Interviewer: The starting design is an antibody Fv against a HigA family addiction module antitoxin from Faecalibaculum.

The target sequence is: MESSKTYIAFQPGYYLQEYIEDREISEEELAEKMNVSVQYIKDLINGDAPMTRETSVKLECALGLSSGYWLRLEKGYQKRLKLVREENELEKREKPQ

The starting design is: VH: EVQLVESGGGLVQPGGSLRLSCAASGFTSSPPMIHWVRQAPGKGLEWVGWIFDWSNLKDYADSVKGRFTISADTSKNTAYLQMNSLRAEDTAVYYCARIGLFPGYWGQGTLVTVSS VL: DIQMTQSPSSLSASVGDRVTITCRASQDLDFFIAWYQQKPGKAPKLLIYSAEFLQSGVPSRFSGSGSGTDFTLTISSLQPEDFATYYCQQLLTTPYTFGQGTKVEIK

Modelled complex:
């Protein structure tokens, strides 16, 4: 997750973490269902791994939420992330040193 | 089952203070991102502010900035709205809500009446 | 601040009618909009998030569409329980403003 004065960009993994916590699914359980490492799940949650089409399909199979939902979250994240970074750069230039 | 329950509403005089609570239950970890939304009698919804406690992020609507403070106590899964320097236009039902995350939840609201 | 303008402010329709409510944003929201239903004396209920996705438990007669600045909530066949006020909310940037609401009355 990255933020600026007026924007917040949540990676798809943020929503994944909230969903599995609400459903009482552990990261280990999810990794097993997806046939991936637990570290990969941690990387998704932390935003260190991107939400790819392959991963979105594995999530649909494991959790039942559409792969299209996960991919839209990724697209929205990249757009918001750009807004966050642009606003932060403008604020650096506008503040006196 | 996930629930949000507001409390602390009541009658208060202009210039007074009141603290609202939003207790979250059925969550297995820290409370989610919490929004406060209010609705004056017969009027529409107005976003008041939000908190995401993990990164100490907060923001407020201009109408309440400097007068209202949102905080959270993760050990109690509870968010708070501290309202100071209350005005008649702050009279509303106040909701806490989990907005923009899946699944979405709203509490049932607590009424704040600011009147002489 | 982003202004959200809903249209119409109120409408009356018969059971079975298709109802369309629109929301226009003063800035490009991409998909960062939600729709809510509120019945008298009750808290709002999330219907649609990210412009088009139905919240769990919402009947399939509800749908959302649009991107950018123009968004639509559609009820394909109005039911008696759909008497309510509907709100859109932008979720792009703070303050997360709501539209003024659309009251739907059943004839």
């Amino acid at each position: 997750m990255e933020s600026s004065k007026t924007y917040i960009a949540f990676q798809p993994g943020y929503y994944l973490q909230e969903y599995i916590e609400d459903r009482e699914i552990s990261e280990e359980e999810l990794a097993e269902k997806m046939n991936v490492s637990v570290q990969y799940i941690k990387d998704l949650i932390n935003g260190d791994a991107p939400m790819t089409r392959e991963t979105s399909v594995k999530l649909e199979c494991a959790l039942g939420l559409s792969s299209g939902y996960w991919l839209r979250l990724e697209k929205g994240y990249q757009k918001r992330l750009k807004l966050v970074r642009e606003e932060n750069e403008l604020e650096k230039r506008e503040k006196p040193q | 089952e996930v629930q949000l329950v507001e409390s602390g509403g009541g009658l208060v005089q202009p210039g007074g203070s009141l603290r609202l609570s939003c207790a979250a239950s059925g969550f297995t970890s820290s409370p989610p991102m919490i929004h406060w939304v209010r609705q004056a009698p017969g009027k529409g919804l107005e976003w008041v502010g939000w908190i995401f406690d993990w990164s100490n992020l907060k923001d407020y609507a201009d109408s309440v900035k400097g007068r209202f403070t949102i905080s959270a106590d993760t050990s109690k899964n509870t968010a708070y709205l501290q309202m100071n320097s209350l005005r008649a236009e702050d009279t509303a039902v106040y909701y806490c809500a989990r907005i923009g995350l899946f699944p979405g939840y709203w509490g049932q609201g607590t009424l704040v009446t600011v009147s002489s | 601040d982003i202004q959200m303008t809903q249209s119409p402010s109120s409408l009356s329709a018969s059971v079975g009618d298709r109802v369309t409510i629109t929301c226009r944003a003063s800035q490009d929201l991409d998909f960062f909009i939600a729709w809510y239903q509120q019945k008298p004396g009750k808290a709002p209920k999330l219907l649609i998030y990210s412009a088009e996705f139905l919240q769990s438990g919402v009947p399939s007669r509800f749908s959302g569409s649009g991107s950018g600045t123009d968004f639509t909530l559609t009820i394909s066949s109005l039911q008696p329980e759909d008497f309510a006020t509907y709100y859109c909310q932008q979720l792009l940037t703070t303050p997360y403003t709501f539209g003024q609401g659309t009251k739907v009355e059943i004839k």

How does it sit?

Designer: The structures here are predictions, and every outcome is computed from them rather than measured. Numbering runs sequentially along each chain.

VH Met33, Trp50 and Phe52 cover a hydrophobic patch formed by target Met1, Ile8 and Phe10. In CDR-H3, VH Arg98 makes a salt bridge with target Glu18, while VH Leu101 and Phe102 rest against target Tyr15, Tyr19 and Leu65. CDR-L1 and CDR-L2 lay aromatic and acidic side chains along the target helix carrying Tyr69, Arg72, Lys79 and Arg80. CDR-L3 meets the target's N-terminal loop at Thr6 and Tyr7.

Interviewer: What happens with VL phenylalanine 53 to tyrosine, in CDR-L2?

Designer: The mutant scores level with the starting design, which remains the baseline. Phenylalanine lies against target Tyr69 and Arg72, whereas tyrosine keeps only Tyr69. VL Glu52 also loses its packing against that arginine, while the backbone of VL Leu92 gains a hydrogen bond to target Arg80. The added hydroxyl brings no evident net benefit.

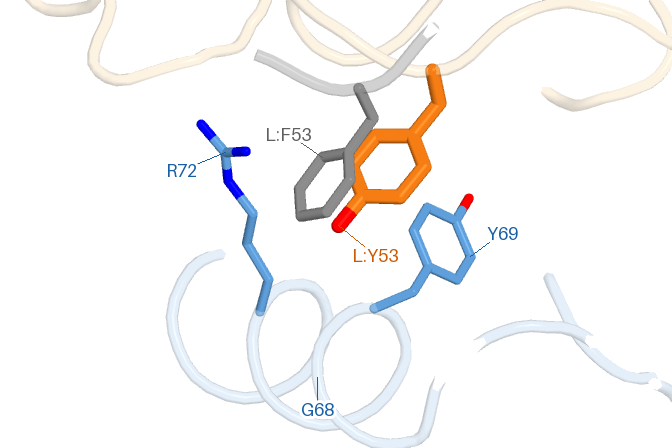
VL phenylalanine 53 to tyrosine, with the old side chain gray, the new one orange, and target Gly68, Tyr69 and Arg72 blue. Throughout, dashed lines are the polar contacts of just the one model drawn; the text counts only contacts that most of the models share.

Interviewer: And VL phenylalanine 32 to valine, in CDR-L1?

Designer: Predicted binding is about the same, so the baseline stays. The ring covers target Gly76 and Arg80, while valine only grazes Arg80. VL Thr93 and Thr94 also lose some hydrogen bonding to target Thr6. The contacts don't explain why these losses cost so little.

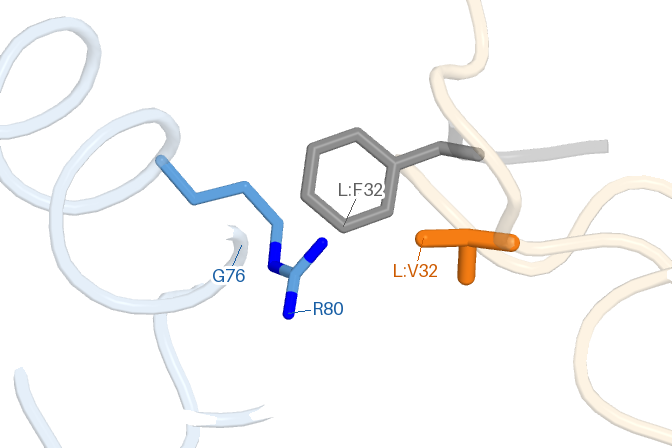
VL phenylalanine 32 to valine, with target Gly76 and Arg80.

Interviewer: What about VL glutamate 52 to aspartate, in CDR-L2?

Designer: That is a predicted gain, and the mutant becomes the baseline. Glutamate both leans against target Arg72 and forms a salt bridge with it. Aspartate, one methylene shorter, keeps just the salt bridge. Perhaps the shorter side chain holds the same charge in place with less flexibility to give up.

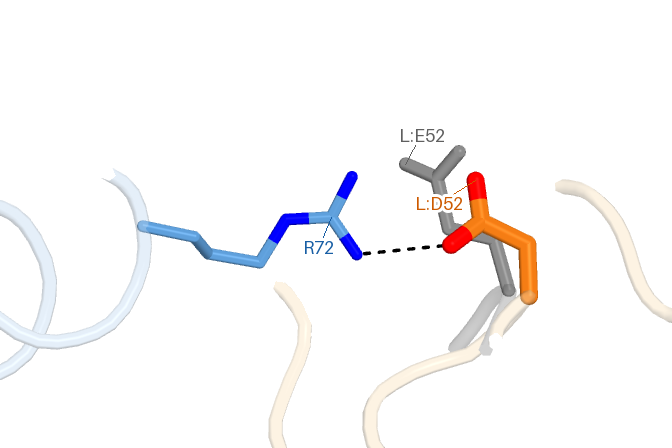
VL glutamate 52 to aspartate, with target Arg72.

Interviewer: How does VL threonine 93 to leucine fare, in CDR-L3?

Designer: It scores far below the baseline, so threonine stays. Threonine hydrogen bonds to target Thr6, including its backbone, and rests against target Tyr7. Leucine keeps the Tyr7 contact but has no hydroxyl. The backbone bond from VL Thr94 to target Thr6 also goes, as does the packing of VL Asp30 against target Lys79. A new bond from VL Leu92 to target Arg80 apparently cannot compensate.

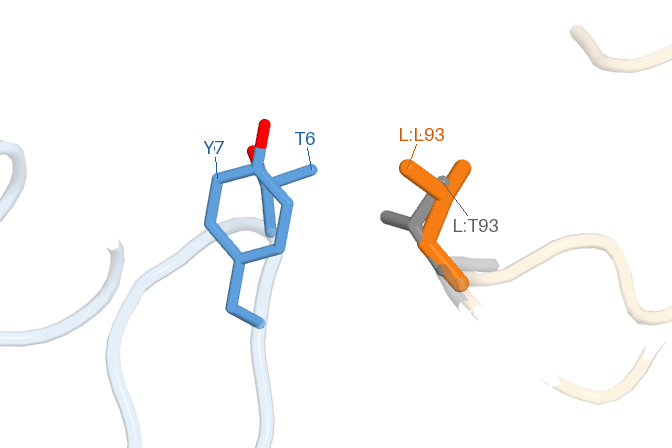
VL threonine 93 to leucine, with target Thr6 and Tyr7.

Interviewer: What does VL phenylalanine 32 to glycine do?

Designer: There is little predicted change, and it is not kept. Without the ring, contact with target Gly76 disappears and target Arg80 is scarcely reached. Across the interface, VH Thr28 and Ser30 gain hydrogen bonds to target Glu21 and Gln17, respectively. Those may offset the loss, or the ring may simply contribute little.

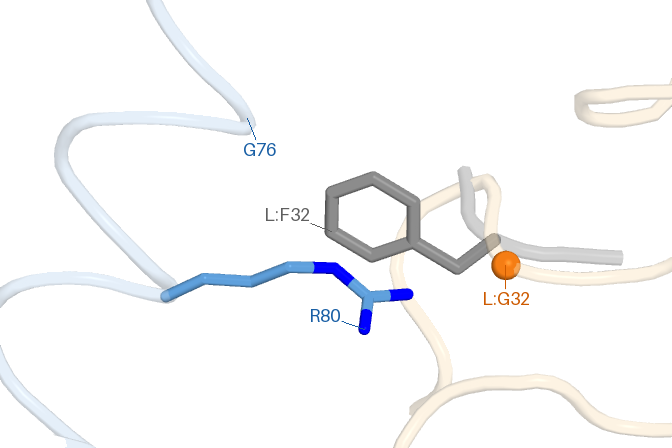
VL phenylalanine 32 to glycine, with target Gly76 and Arg80.

Interviewer: And VH arginine 98 to threonine, in CDR-H3?

Designer: That mutant is expected to be a much weaker binder and is dropped. In the baseline, arginine forms salt bridges with target Glu18 and Asp22, a helical turn apart. Threonine is short and neutral, so losing that charge pairing is a plausible cause. The mutant's placement is too uncertain to describe its contacts.

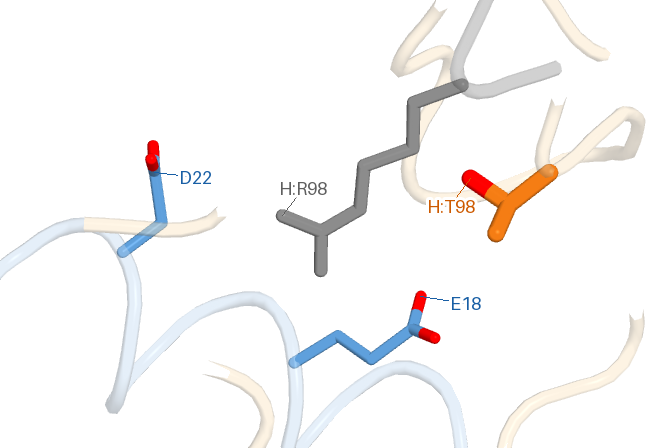
VH arginine 98 to threonine, with target Glu18 and Asp22.

Interviewer: What about VH proline 32 to arginine, in CDR-H1?

Designer: It scores above the baseline and is carried forward alongside VL Aspartate 52. Neither proline nor arginine touches the target consistently in this comparison, so the contacts don't explain the gain. Freeing the loop from proline's constraint, or adding positive charge near an acidic helix, might help.

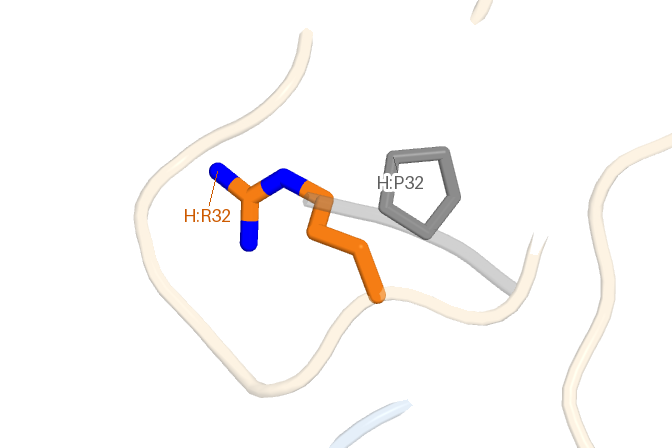
VH proline 32 to arginine, with no target residue near enough to draw.

Interviewer: How about VL phenylalanine 31 to valine, in CDR-L1?

Designer: A predicted loss, so phenylalanine stays. Its ring spans target Arg72 and Gly76, while valine reaches only Arg72. Glycine leaves an open patch on a helix, which a broad ring can probably cover better. VL Leu92 gains its backbone bond to target Arg80, without rescuing the mutant.

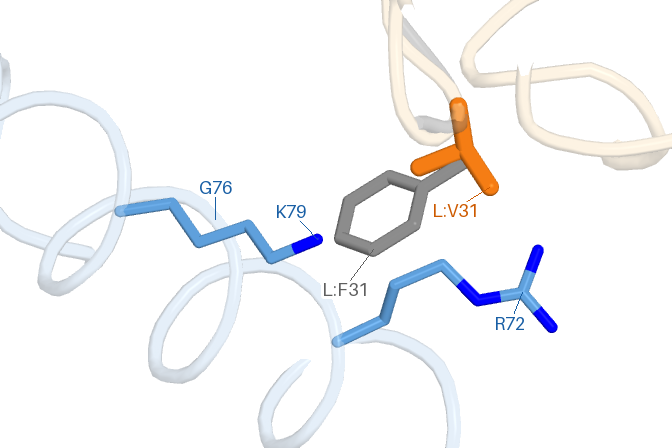
VL phenylalanine 31 to valine, with target Arg72, Gly76 and Lys79.

Interviewer: And VH glycine 100 to isoleucine, in CDR-H3?

Designer: It scores about even with the baseline and is not adopted. Glycine has no consistent contact, and isoleucine merely brushes target Tyr15, while VH Phe52 picks up target Ile8. There seems to be room for a side chain, but little for it to grip.

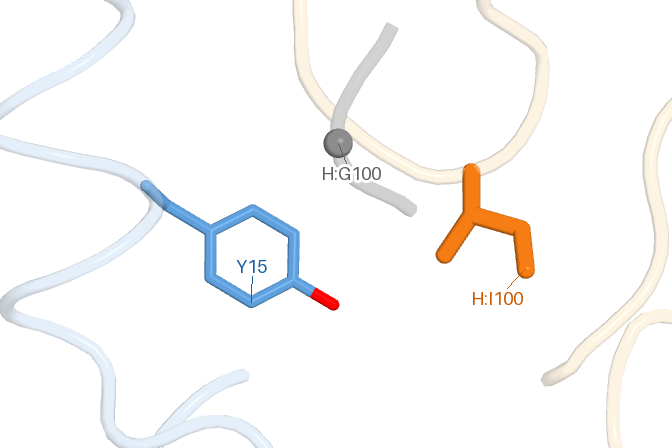
VH glycine 100 to isoleucine, with target Tyr15 and the old binder overlaid on the new pose.

Interviewer: What happens with VL aspartate 52 to alanine?

Designer: The predicted loss is large, and aspartate is retained. The salt bridge to target Arg72 vanishes, and alanine's methyl group finds no lasting contact. With no other contact changing, this points to the charge pair as an important part of the interface.

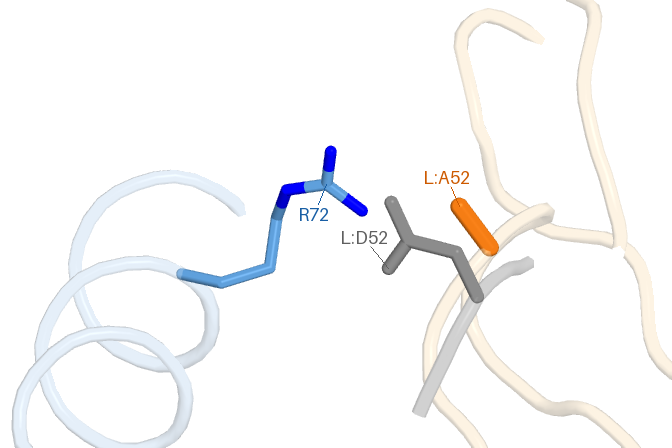
VL aspartate 52 to alanine, with target Arg72.

Interviewer: And VL phenylalanine 32 to tyrosine?

Designer: This mutant is expected to be a weaker binder, so the baseline holds. Tyrosine keeps target Arg80 but loses Gly76. Packing also lapses between VL Asp30 and target Lys79, and between VL Phe53 and target Gly68. Since valine and glycine are tolerated on earlier baselines, losing target Gly76 is an unlikely explanation alone. The extra hydroxyl may instead nudge the neighbouring loops out of position.

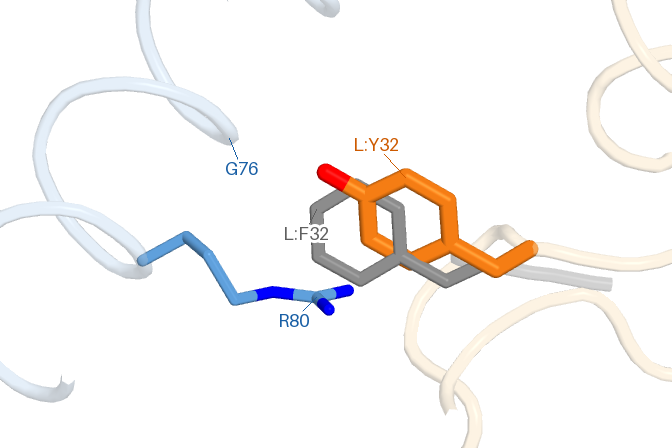
VL phenylalanine 32 to tyrosine, with target Gly76 and Arg80.

Interviewer: What about VL serine 50 to aspartate, in CDR-L2?

Designer: The prediction is essentially unchanged, and serine stays. Its backbone hydrogen bond to target Arg72 gives way to simple packing, with no new salt bridge. Elsewhere contacts are traded: VH Trp50 and Phe52 gain target Phe10 and Ile8, for example, while VH Leu101 and VL Tyr49 lose target Tyr15 and Tyr69. An acid near an arginine evidently needs suitable geometry too.

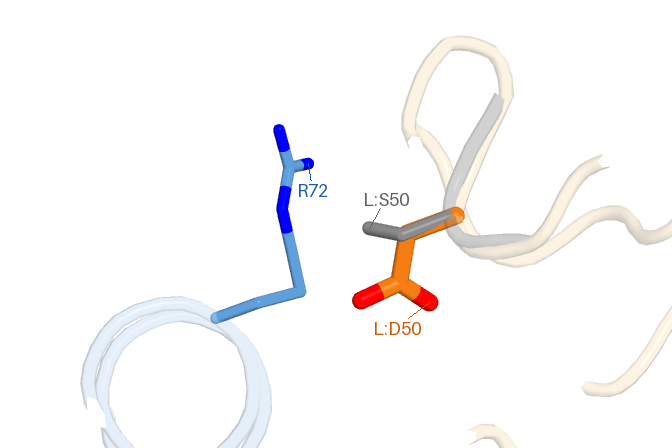
VL serine 50 to aspartate, with target Arg72 and the old binder overlaid on the new pose.

Interviewer: How does VL threonine 94 to alanine fare, in CDR-L3?

Designer: It scores below the baseline and is set aside. The backbone-to-backbone hydrogen bond with target Thr6 is lost, along with some of VL Thr93's bonding to that residue. VL Phe53 also leaves target Gly68, though VL Leu92 gains a bond to target Arg80. Alanine has the same backbone atoms, so threonine's side chain may help by shaping the loop.

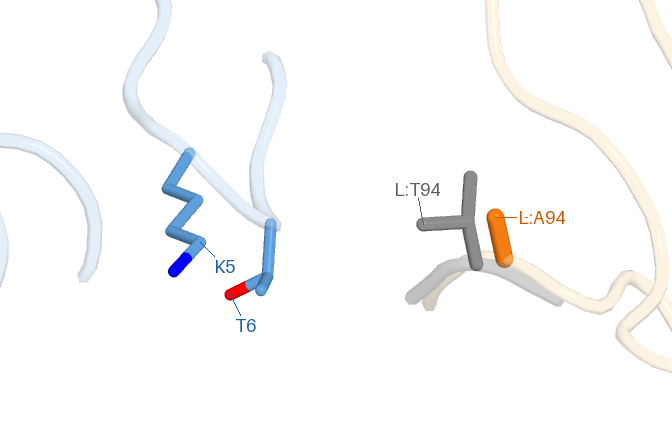
VL threonine 94 to alanine, with target Lys5 and Thr6.

Interviewer: And VL aspartate 52 to leucine?

Designer: It is expected to be a far weaker binder and is not kept. Leucine rests against target Arg72 but cannot pair with its charge. A new salt bridge from VH Arg32 to target Glu18 does not make up the difference. Taken with alanine and glutamate, this suggests that VL position 52 needs an acid more than it needs bulk.

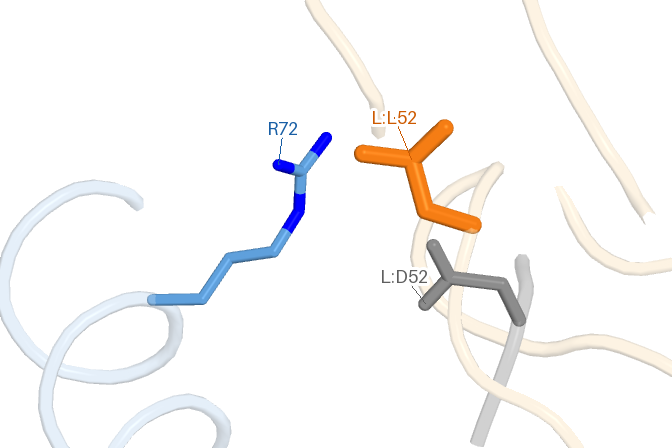
VL aspartate 52 to leucine, with target Arg72.

Interviewer: What does VL threonine 93 to isoleucine do?

Designer: It brings a large predicted loss, leaving the baseline in place. Isoleucine branches like threonine and sits against target Thr6 and Tyr7, but threonine's hydrogen bonds are gone. VH Tyr105 gains contact with target Asp22, to little avail. Leucine and isoleucine both keep packing yet fare badly, which implicates the missing hydroxyl, although their greater size could also matter.

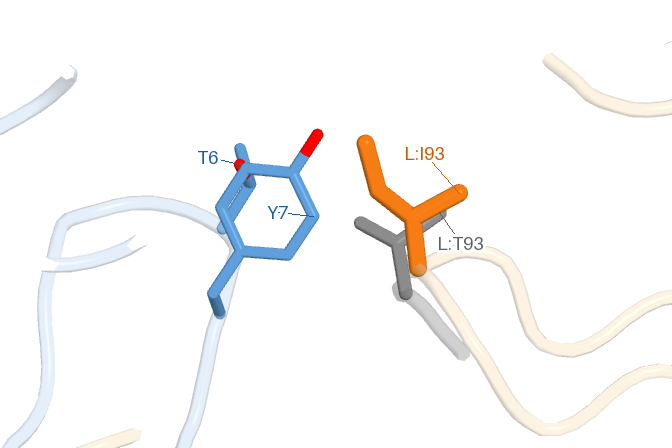
VL threonine 93 to isoleucine, with target Thr6 and Tyr7.

Interviewer: How about VL phenylalanine 31 to serine?

Designer: The mutant scores far below the baseline and is discarded. Where the ring covers target Arg72 and Gly76, serine hardly reaches Arg72. The drop is greater than with valine, consistent with a need for nonpolar surface against this helix.

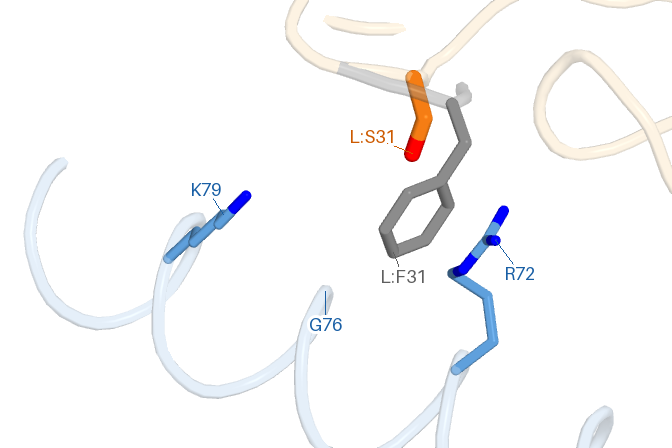
VL phenylalanine 31 to serine, with target Arg72, Gly76 and Lys79.

Interviewer: And VL threonine 94 to arginine?

Designer: This mutant is expected to be a stronger binder and becomes the baseline. Arginine preserves the backbone pairing with target Thr6, lies against that residue, and adds hydrogen bonds to the backbone of target Ser4 and Lys5. Its long side chain, tipped with hydrogen bond donors, probably suits the loop's exposed carbonyls. VH Leu101 also gains a backbone bond to target Glu18 and contact with target Tyr19.

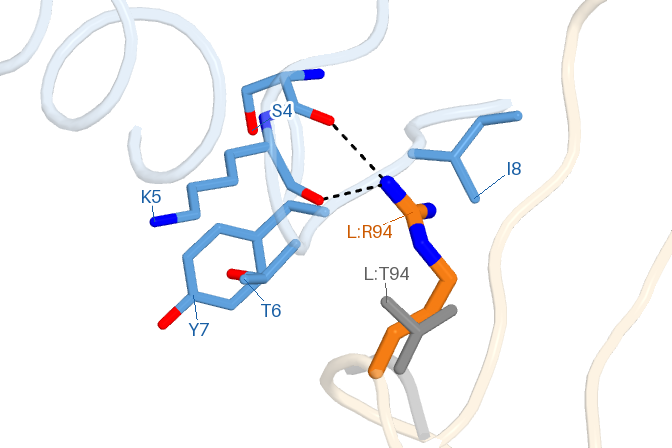
VL threonine 94 to arginine, with target Ser4, Lys5, Thr6, Tyr7 and Ile8.

Interviewer: What about VL phenylalanine 31 to threonine?

Designer: That is a predicted loss, so phenylalanine remains. Both side chains touch target Arg72, but packing is lost between VH Arg98 and target Glu18, and VH Leu101 loses target Glu18 and Tyr19. Only VH Thr28 gains a contact, with target Glu24. The smaller side chain may seat the Fv less well, which would fit valine and serine too.

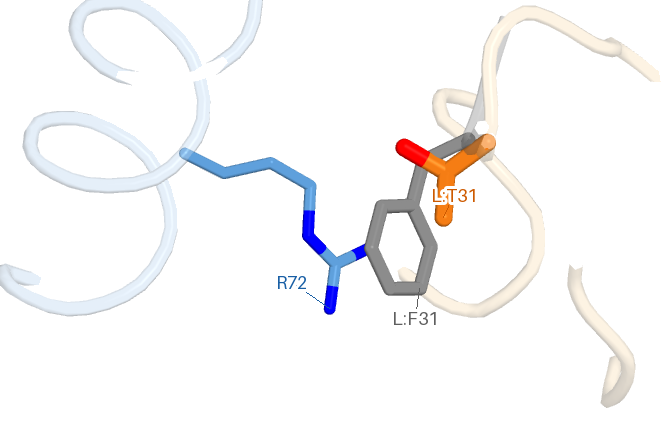
VL phenylalanine 31 to threonine, with target Arg72.

Interviewer: Which design comes out best overall?

Designer: The one combining VL glutamate 52 to aspartate, VH proline 32 to arginine and VL threonine 94 to arginine. It scores far above the starting design, and its interface is predicted with confidence.

Its sequence is: VH: EVQLVESGGGLVQPGGSLRLSCAASGFTSSPRMIHWVRQAPGKGLEWVGWIFDWSNLKDYADSVKGRFTISADTSKNTAYLQMNSLRAEDTAVYYCARIGLFPGYWGQGTLVTVSS VL: DIQMTQSPSSLSASVGDRVTITCRASQDLDFFIAWYQQKPGKAPKLLIYSADFLQSGVPSRFSGSGSGTDFTLTISSLQPEDFATYYCQQLLTRPYTFGQGTKVEIK

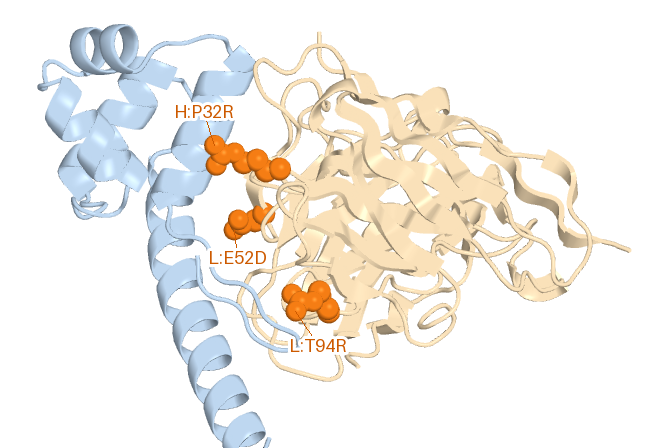
The whole final complex, with the target pale blue, the binder pale orange and the side chains that differ from the start as orange spheres.

Interviewer: So what does this target want from a binder?

Designer: The predictions favor matching charges on both helices. On the acidic side, VH Arg98 pairs with target Glu18 and Asp22. In the final model, VH Arg32 also forms a salt bridge with target Glu21, hydrogen bonds to target Gln17 and touches target Tyr14, though these contacts are not steady when it is introduced. On the basic side, target Arg72 calls for an acid at VL 52, preferably aspartate, and a broad ring at VL 31.

Along the target's N-terminal loop, the predictions favor side chains that hydrogen bond to its backbone: threonine at VL 93 and arginine at VL 94. VH Met33, Trp50, Phe52, Leu101 and Phe102 supply hydrophobic packing, though no substitution tests them.

The models argue against removing the charge at VH 98 or VL 52, putting bulky hydrophobic residues at VL 93, shrinking VL 31 or VL 94, and placing tyrosine at VL 32. Smaller residues at VL 32 are tolerated, so even neighbouring rings that both touch the target can differ greatly in their predicted importance.